Mutating a minibinder against a Vibrionaceae cytidylyltransferase domain

The target was a cytidylyltransferase domain-containing protein from Vibrionaceae, and the sequence used may be a single domain of it. The site combined helices and loops from near its N terminus, its middle and its C-terminal end.

Target sequence: MNVQGDEPLIPPSLISQVINFATDNSQYPITTAVTPINNLGDCNNPNVVKAILGLDGRTLYFTRSASPFNRDNPTDISLSYRHIGIYTYRVNVLSKFCSYPEAPLEKYEKLEQLRALSNGIVIGSCIYHGELPHGVDTYEDYQIIKNKMEC

Starting minibinder, 68 residues: SKEEYMKRVKKKVKEAVAAMKEKDEDDPYILYHILYYLANSKDEEFREFYQELKKYLRENGVEVPDFQ

Structure prediction before any mutation:
Amino acid sequence: MNVQGDEPLIPPSLISQVINFATDNSQYPITTAVTPINNLGDCNNPNVVKAILGLDGRTLYFTRSASPFNRDNPTDISLSYRHIGIYTYRVNVLSKFCSYPEAPLEKYEKLEQLRALSNGIVIGSCIYHGELPHGVDTYEDYQIIKNKMEC
Amino acid sequence: SKEEYMKRVKKKVKEAVAAMKEKDEDDPYILYHILYYLANSKDEEFREFYQELKKYLRENGVEVPDFQ
């Protein structure tokens, strides 16, 4: 919720970064953004969604558990990223996404984007380092997409 | 300012459409959440901006959901 009483504005730099990432990386039919987690409290907080990244921005998984785990140094969170729930979709991929039934992992985590990963749809994540207003980072409103799309 | 914000968003949307056409892609991208926020804003200028963006996208062959 916006502390200032104004509706949160998605930063134009975040919008441009996600769009540019999508147009520059056609292998990702869905793109989104993440931001580094810099404290253990957020990493351990199940209301903060962690994104686990592979190489070149490929997203391997999203989870509410503290992840990834550094076996040599369990307090090392340098690879922990917070998911920012803003997406681009290819239109025909969004139609496919809406046609799939709820996936078991999606139900477990309460993370609708896991339906995409569960069905082999690749999601790319760019790393956003700019300022993020309160409220922009909080909601995976996939159910809003499903309910508002005529799928 | 709101006017500057809307100009920057419109510019980025136009650039995305142009990039899709340049790559000969017939499967454009949609930035669903910005459209959702504008469509449901308490601010009339932002709701009008959503209508403007929706019209532009549809004129360029991009599907846009109705948020009602």
């Amino acid at each position: 919720m916006n502390v200032q009483g104004d509706e949160p504005l998605i930063p134009p730099s975040l919008i441009s970064q996600v769009i540019n990432f999508a147009t520059d990386n056609s292998q990702y039919p869905i793109t989104t953004a993440v931001t580094p987690i810099n404290n253990l409290g957020d990493c351990n907080n199940p209301n903060v969604v962690k994104a686990i990244l592979g190489l070149d921005g490929r997203t391997l998984y999203f989870t509410r558990s503290a992840s990834p785990f550094n076996r040599d140094n369990p307090t090392d969170i340098s690879l922990s990223y917070r998911h920012i729930g803003i997406y681009t979709y290819r239109v025909n991929v969004l139609s496919k996404f809406c046609s799939y039934p709820e996936a078991p992992l999606e139900k477990y985590e309460k993370l609708e984007q896991l339906r995409a990963l569960s069905n082999g749809i690749v999601i790319g994540s760019c790393i956003y380092h700019g300022e993020l207003p309160h409220g922009v980072d909080t909601y995976e409103d996939y159910q809003i997409i499903k309910n508002k799309m005529e799928c | 300012s709101k006017e500057e914000y809307m100009k920057r968003v419109k510019k980025k949307v136009k650039e995305a459409v142009a990039a899709m056409k340049e790559k000969d892609e017939d499967d454009p991208y949609i930035l669903y959440h910005i459209l959702y926020y504008l469509a449901n804003s308490k601010d009339e200028e932002f709701r009008e901006f959503y209508q403007e963006l929706k019209k532009y996208l549809r004129e360029n062959g991009v599907e846009v959901p109705d948020f009602q």

All structures and binding effects here were computed, and only experiments could confirm them. Each variant was made from and compared with the reference, meaning the best design up to that point. The first reference was the starting design, which could not be placed reliably on the target.

Ile30→Met changed a binder loop residue that had no assignable contacts. The predicted stability of the complex stayed about the same, and the mutation was not kept. Met30 lay against target Val91 and formed a backbone hydrogen bond with target Tyr89, a bond that does not require methionine.

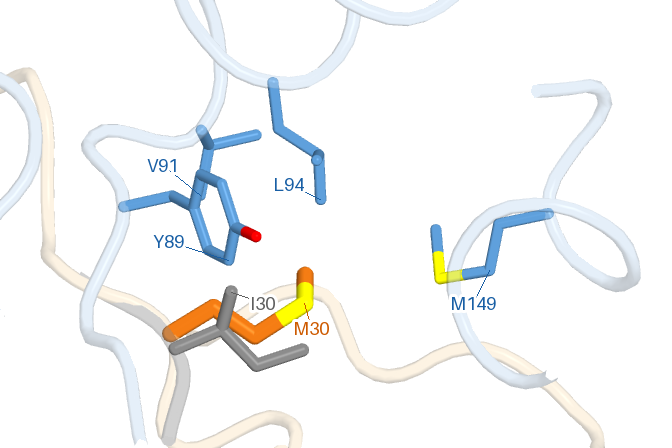
Ile30→Met near target Tyr89 and Val91, with the old side chain gray, the new one orange and target residues blue. Here and below, any dashes link polar atoms that lie close in one sampled model; the discussion ignores those that don't recur across predictions.

Phe46→Tyr added a hydroxyl in the binder's third helix, again with no known contacts beforehand. It was predicted to make little difference and was set aside. The binding mode remained unresolved.

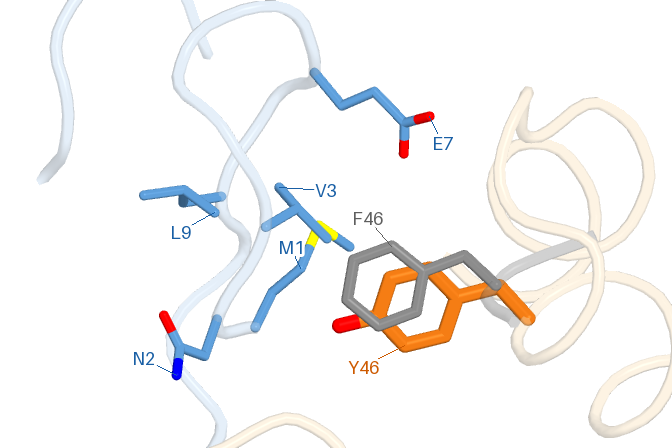
Phe46→Tyr with target Val3, Glu7 and Leu9.

Phe67→Arg put a positive charge in the binder's tail, where the ring had no defined partner. This was predicted to be roughly neutral, so the reference stood. No dependable bound structure emerged.

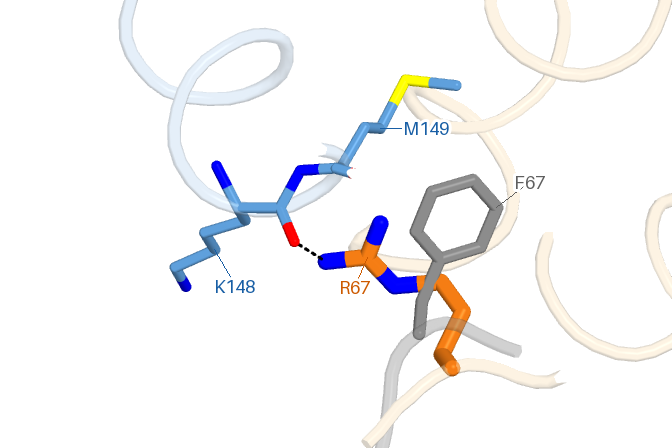
Phe67→Arg near target Lys148 and Met149, with the old binder superimposed on the new pose.

Tyr29→Phe + Tyr37→Arg + Glu63→Trp changed two loop positions and position 37 in the second helix, none with established contacts. The combination was predicted to stabilize the complex and became the reference. The binder now had a defined placement, with Phe29 against target Ile19, Ala22, Thr23, Thr88 and Arg90, and Trp63 against target Met149. Arg37 formed a salt bridge with target Asp141, hydrogen-bonded to the Pro8 backbone and rested on Ile10. Nonpolar packing and charge pairing plausibly anchored the binder together, but no mutation could be credited alone.

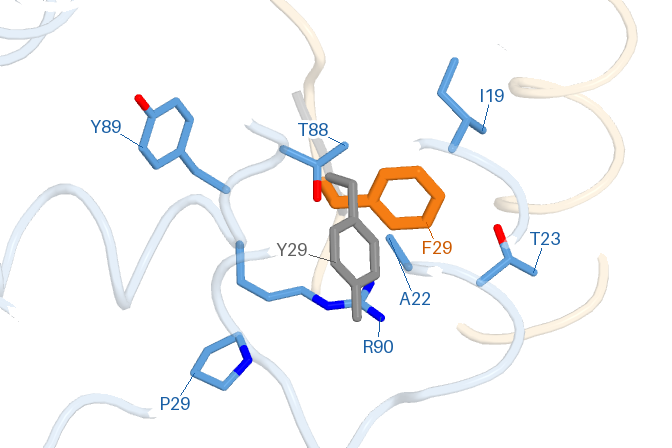
Tyr29→Phe among target Ile19, Ala22, Thr23, Thr88 and Arg90.

Ala19→Pro + Tyr32→Gly + Ile34→Leu + Asp66→Ser came next. Binder Tyr32 had contacted target Ile145 and Met149, and binder Ile34 had met Ile10 and Ile15, while Ala19 and Asp66 only grazed target Thr23 and Lys148, respectively. The set was predicted to destabilize the complex and was dropped. The placement became uncertain. Proline and glycine both tend to weaken helices, and may have done so in the first and second helices here.

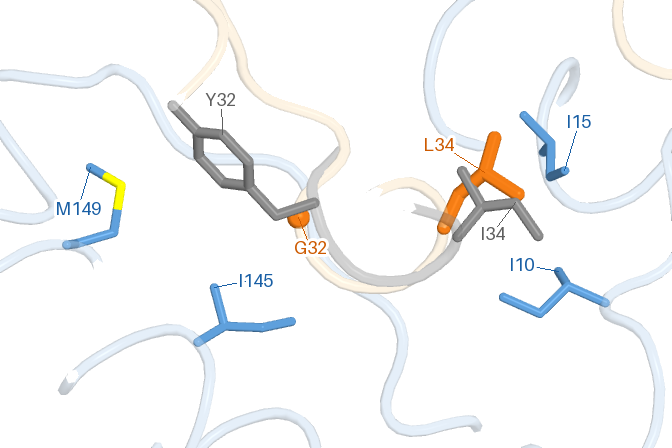
Tyr32→Gly + Ile34→Leu with target Ile10, Ile15, Ile145 and Met149.

Phe29→Asp replaced the loop ring lying between target Ile19, Ala22, Thr23, Thr88 and Arg90. A large destabilization was predicted, and Phe29 stayed. The variant had no reliable binding mode. Even with target Arg90 nearby, a small carboxylate probably could neither fill this largely nonpolar space nor repay the cost of shedding water.

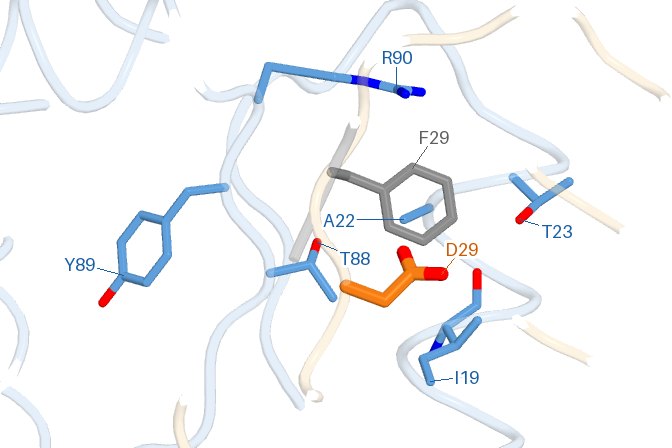
Phe29→Asp superimposed on the earlier pose, with target Ile19, Ala22, Thr23 and Arg90.

Pro28→Ala + Leu31→Tyr + Tyr32→Phe altered the same loop and the adjoining helix. Pro28 had shared a backbone hydrogen bond with target Val91, Leu31 had touched target Ile15, Ile19 and Ile86, and Tyr32 had touched target Ile145 and Met149. The complex was predicted to be less stable, and the variant was discarded. New contacts could not be assigned. A looser loop or crowding by the tyrosine could have been responsible.

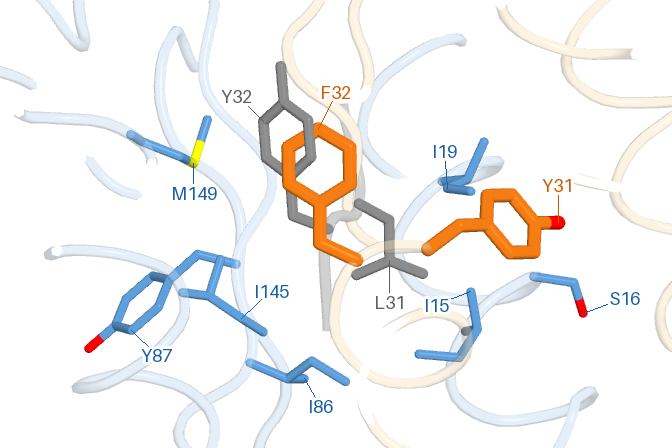
Leu31→Tyr + Tyr32→Phe with target Ile15, Ile19, Ile86, Ile145 and Met149.

Leu31→Ala shortened the side chain facing target Ile15, Ile19 and Ile86. On its own it was predicted to destabilize the complex, so Leu31 was retained. The binder lost its defined placement, suggesting that alanine was too short to cover this isoleucine cluster.

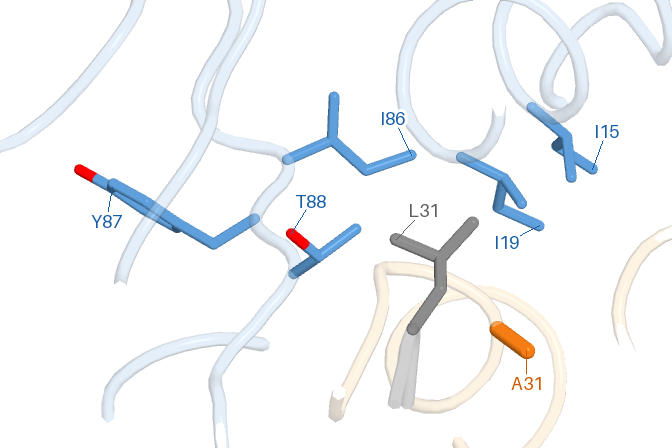
Leu31→Ala superimposed on the earlier pose, with target Ile15, Ile19 and Ile86.

Tyr5→Phe + Phe29→Asp + Ile34→Ser combined the earlier ring replacement with two helix mutations. Tyr5 had rested on target Leu9, Ile10 and Pro12 and hydrogen-bonded to the Ile10 backbone, while Ile34 had touched target Ile10 and Ile15. Predicted to destabilize the complex greatly, the variant was rejected. Its binding mode was unresolved. Phe29→Asp had caused a large loss alone, so little could be learned about the other two mutations.

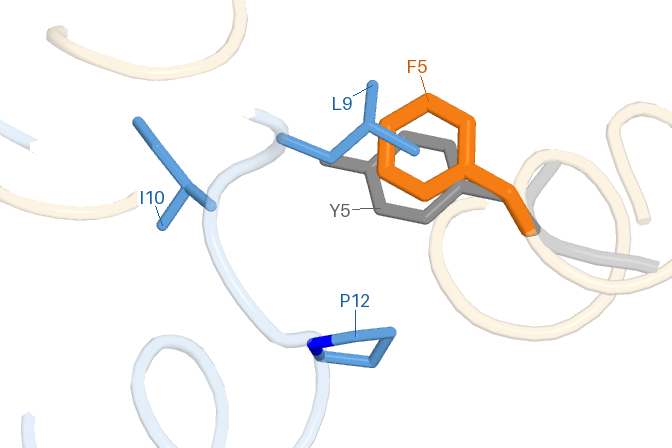
Tyr5→Phe superimposed on the earlier pose, with target Leu9, Ile10 and Pro12.

Lys12→Leu changed a first-helix residue that had touched target Ser16. It was predicted to stabilize the complex greatly and gave a new reference. Leu12 reached target Pro12 and Ile15 as well as Ser16, the binder shifted, and its Tyr32 met target Leu94. A hydrocarbon side chain likely suited this mostly nonpolar helix face better than a charged amine did.

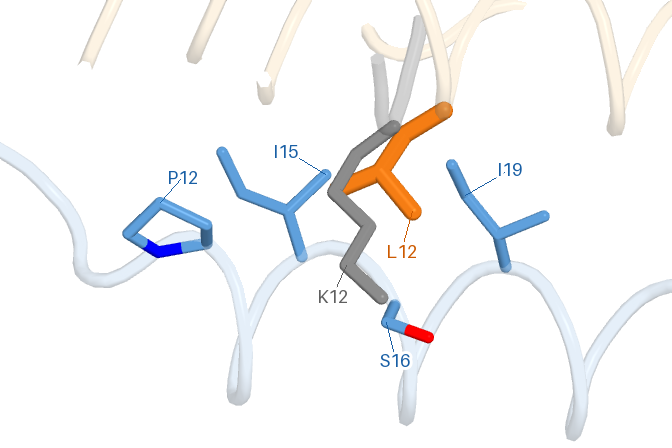
Lys12→Leu beside target Pro12, Ile15 and Ser16.

Ser41→Phe enlarged a loop residue that had only brushed target Gly5. Predicted stability was essentially unchanged, and Ser41 remained. Phe41 lay on target Glu7 and Leu9, while binder Tyr5 and Tyr32 gained contacts with target Ile10 and Ile145, respectively. Why these additions brought no clear benefit was not evident.

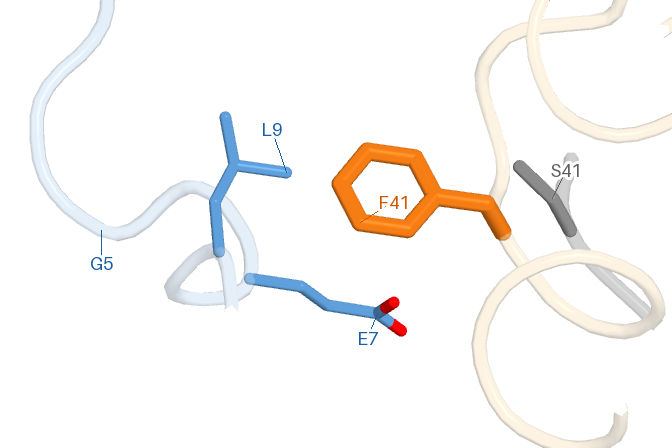
Ser41→Phe with target Gly5, Glu7 and Leu9.

Ala16→Gln + Tyr32→Leu + His33→Gln + Ile34→Ala spanned the first two helices. Ala16 had touched target Ile19, Tyr32 target Tyr89 and Leu94, His33 target Ile86 and Ile144, and Ile34 target Ile15 and Ile86. Together they were predicted to stabilize the complex, and all were carried forward. Gln16 stayed on target Ile19 and Ala34 on Ile15, while Leu32 met target Ile145. Gln33 hydrogen-bonded to the target Gly85 backbone and touched Ile86 and Asp141. Nearby, binder Leu31 traded target Ile19 for Ile15 and Tyr87. The new hydrogen bond and reduced bulk may have seated the second helix better, though the contributions were not separated.

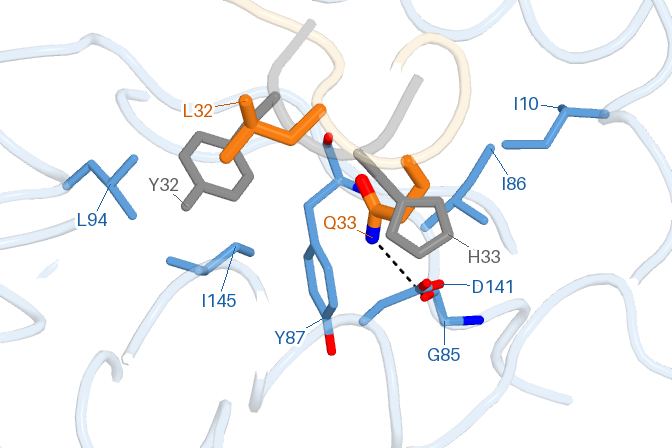
His33→Gln + Tyr32→Leu with target Gly85, Ile86, Leu94, Asp141 and Ile145.

Leu12→Ile moved the branch point of the side chain touching target Pro12, Ile15 and Ser16. A more stable complex was predicted, making this the reference. Ile12 kept the same partners. Elsewhere, binder Val9 reached target Pro12, Leu31 regained target Ile19 and Arg37 bonded to the target Gly135 backbone, while Lys42 lost a backbone hydrogen bond to target Asp6. The different shape probably adjusted how the surrounding interface fitted.

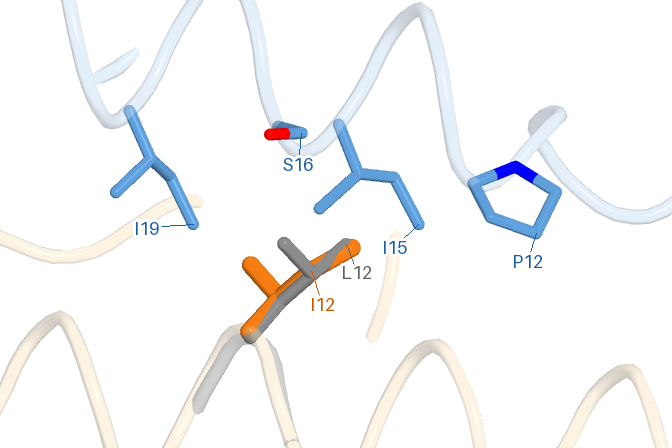
Leu12→Ile beside target Pro12, Ile15, Ser16 and Ile19.

Ile12→Val + Asp27→Tyr + Leu31→Ile + Ala34→His followed. Ile12 had touched target Pro12, Ile15 and Ser16, and Asp27 had made a backbone hydrogen bond to target Arg90. Leu31 had covered target Ile15, Ile19, Ile86 and Tyr87, with Ala34 also on Ile15. The variant was predicted to destabilize the complex severely and was not kept. Val12 retained only target Ser16, Tyr27 had no lasting partner, and Ile31 merely skimmed target Ile15 and Ile19, although His34 touched target Ile10 and Ile15. Binder Pro28 lost its bond to target Val91. Poorer nonpolar packing and a displaced loop were likely causes.

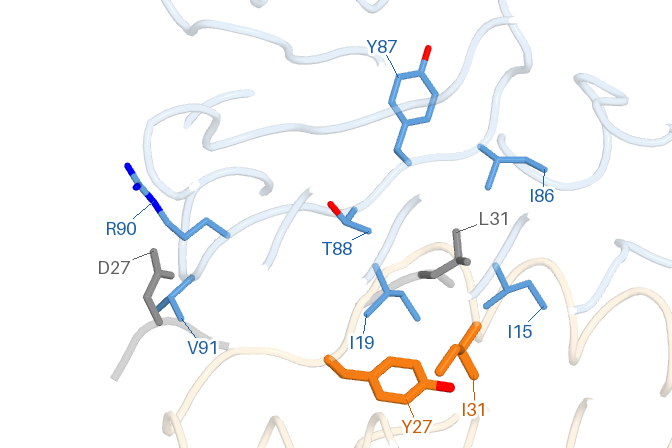
Leu31→Ile + Asp27→Tyr with target Ile15, Ile19, Ile86 and Arg90.

In Asp27→Arg + Gln33→Asn + Tyr36→Arg + Asp66→Ala, the aspartates had made backbone hydrogen bonds to target Arg90 and Lys148, respectively. Gln33 had bonded to the target backbone at Gly85 and Tyr87, and Tyr36 had rested on target Asp141 and Ile144. The predicted destabilization was large, and the reference stood. Asn33 kept the Gly85 bond but not the Tyr87 bond, Arg27 made only glancing contacts, and Ala66 made no steady ones. Binder Pro28 and Phe29 also lost contacts. A new salt bridge from Arg36 to target Glu7 did not compensate. Repulsion between Arg27 and target Arg90, and the shorter reach of asparagine, may have contributed.

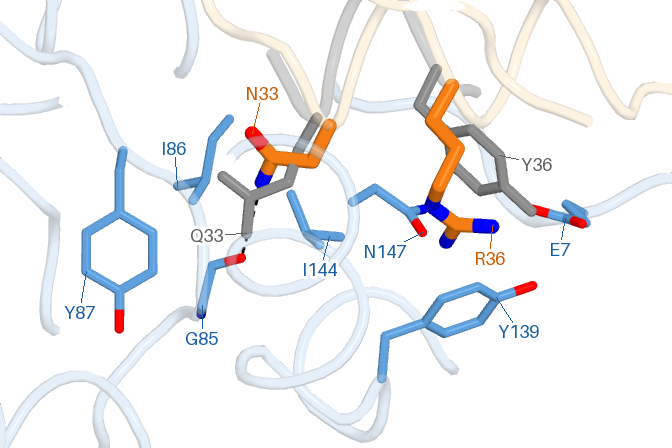
Gln33→Asn + Tyr36→Arg with target Glu7, Gly85, Tyr87 and Ile144.

Arg8→Gln + Asn40→Gln + Phe49→Leu changed one residue in each helix, of which only Arg8 had a steady partner, target Pro12. This was predicted to destabilize the complex greatly and was discarded. Gln8 still touched Pro12, and the other two still lacked partners. Binder Val9, Phe29 and Leu31 lost target Pro12, Thr23 and Tyr87, respectively. Contacts at the mutated positions did not explain the result, though altered packing within the binder might.

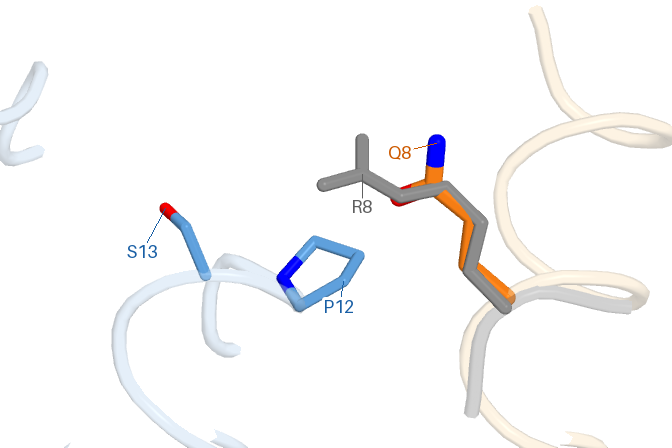
Arg8→Gln beside target Pro12 and Ser13.

The best design overall was the Leu12→Ile variant, predicted to form a far more stable complex than the start, with a confidently modelled interface. Relative to the start, it carried Lys12→Ile + Ala16→Gln + Tyr29→Phe + Tyr32→Leu + His33→Gln + Ile34→Ala + Tyr37→Arg + Glu63→Trp.

Final sequence: SKEEYMKRVKKIVKEQVAAMKEKDEDDPFILLQALYRLANSKDEEFREFYQELKKYLRENGVWVPDFQ

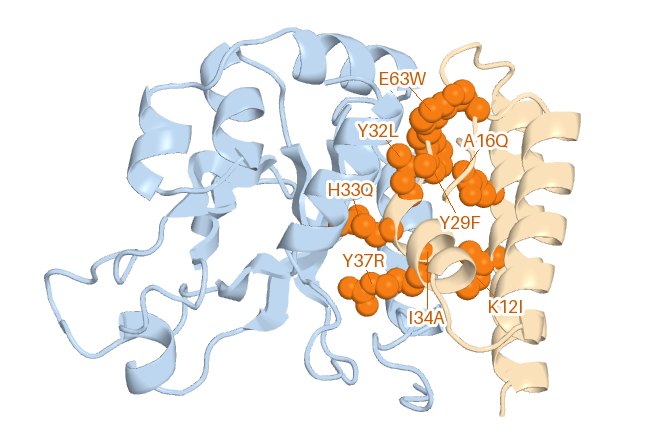
The final complex, with the target pale blue, the binder pale orange and side chains that differ from the start as orange spheres.

The predictions favored well-fitted nonpolar side chains against the target helix running from Pro12 to Thr23. Single mutations supported phenylalanine at binder position 29, leucine at 31, and isoleucine over leucine over lysine at 12. Polar anchors complemented these: backbone hydrogen bonds from binder residues 27, 28 and 30 to target residues 89 to 91, Gln33 reaching the target backbone, and Arg37 pairing with target Asp141. Binder Gln33 and Arg37, like Gln16, Leu32, Ala34 and Trp63, were supported only in combinations.

The predictions disfavored aspartate at binder position 29 and alanine at 31, along with combinations that put proline and glycine into helices or loosened the loop from 27 to 31. Added contacts at position 41 brought no clear predicted gain, and positions with little direct contact could not be assumed safe to change.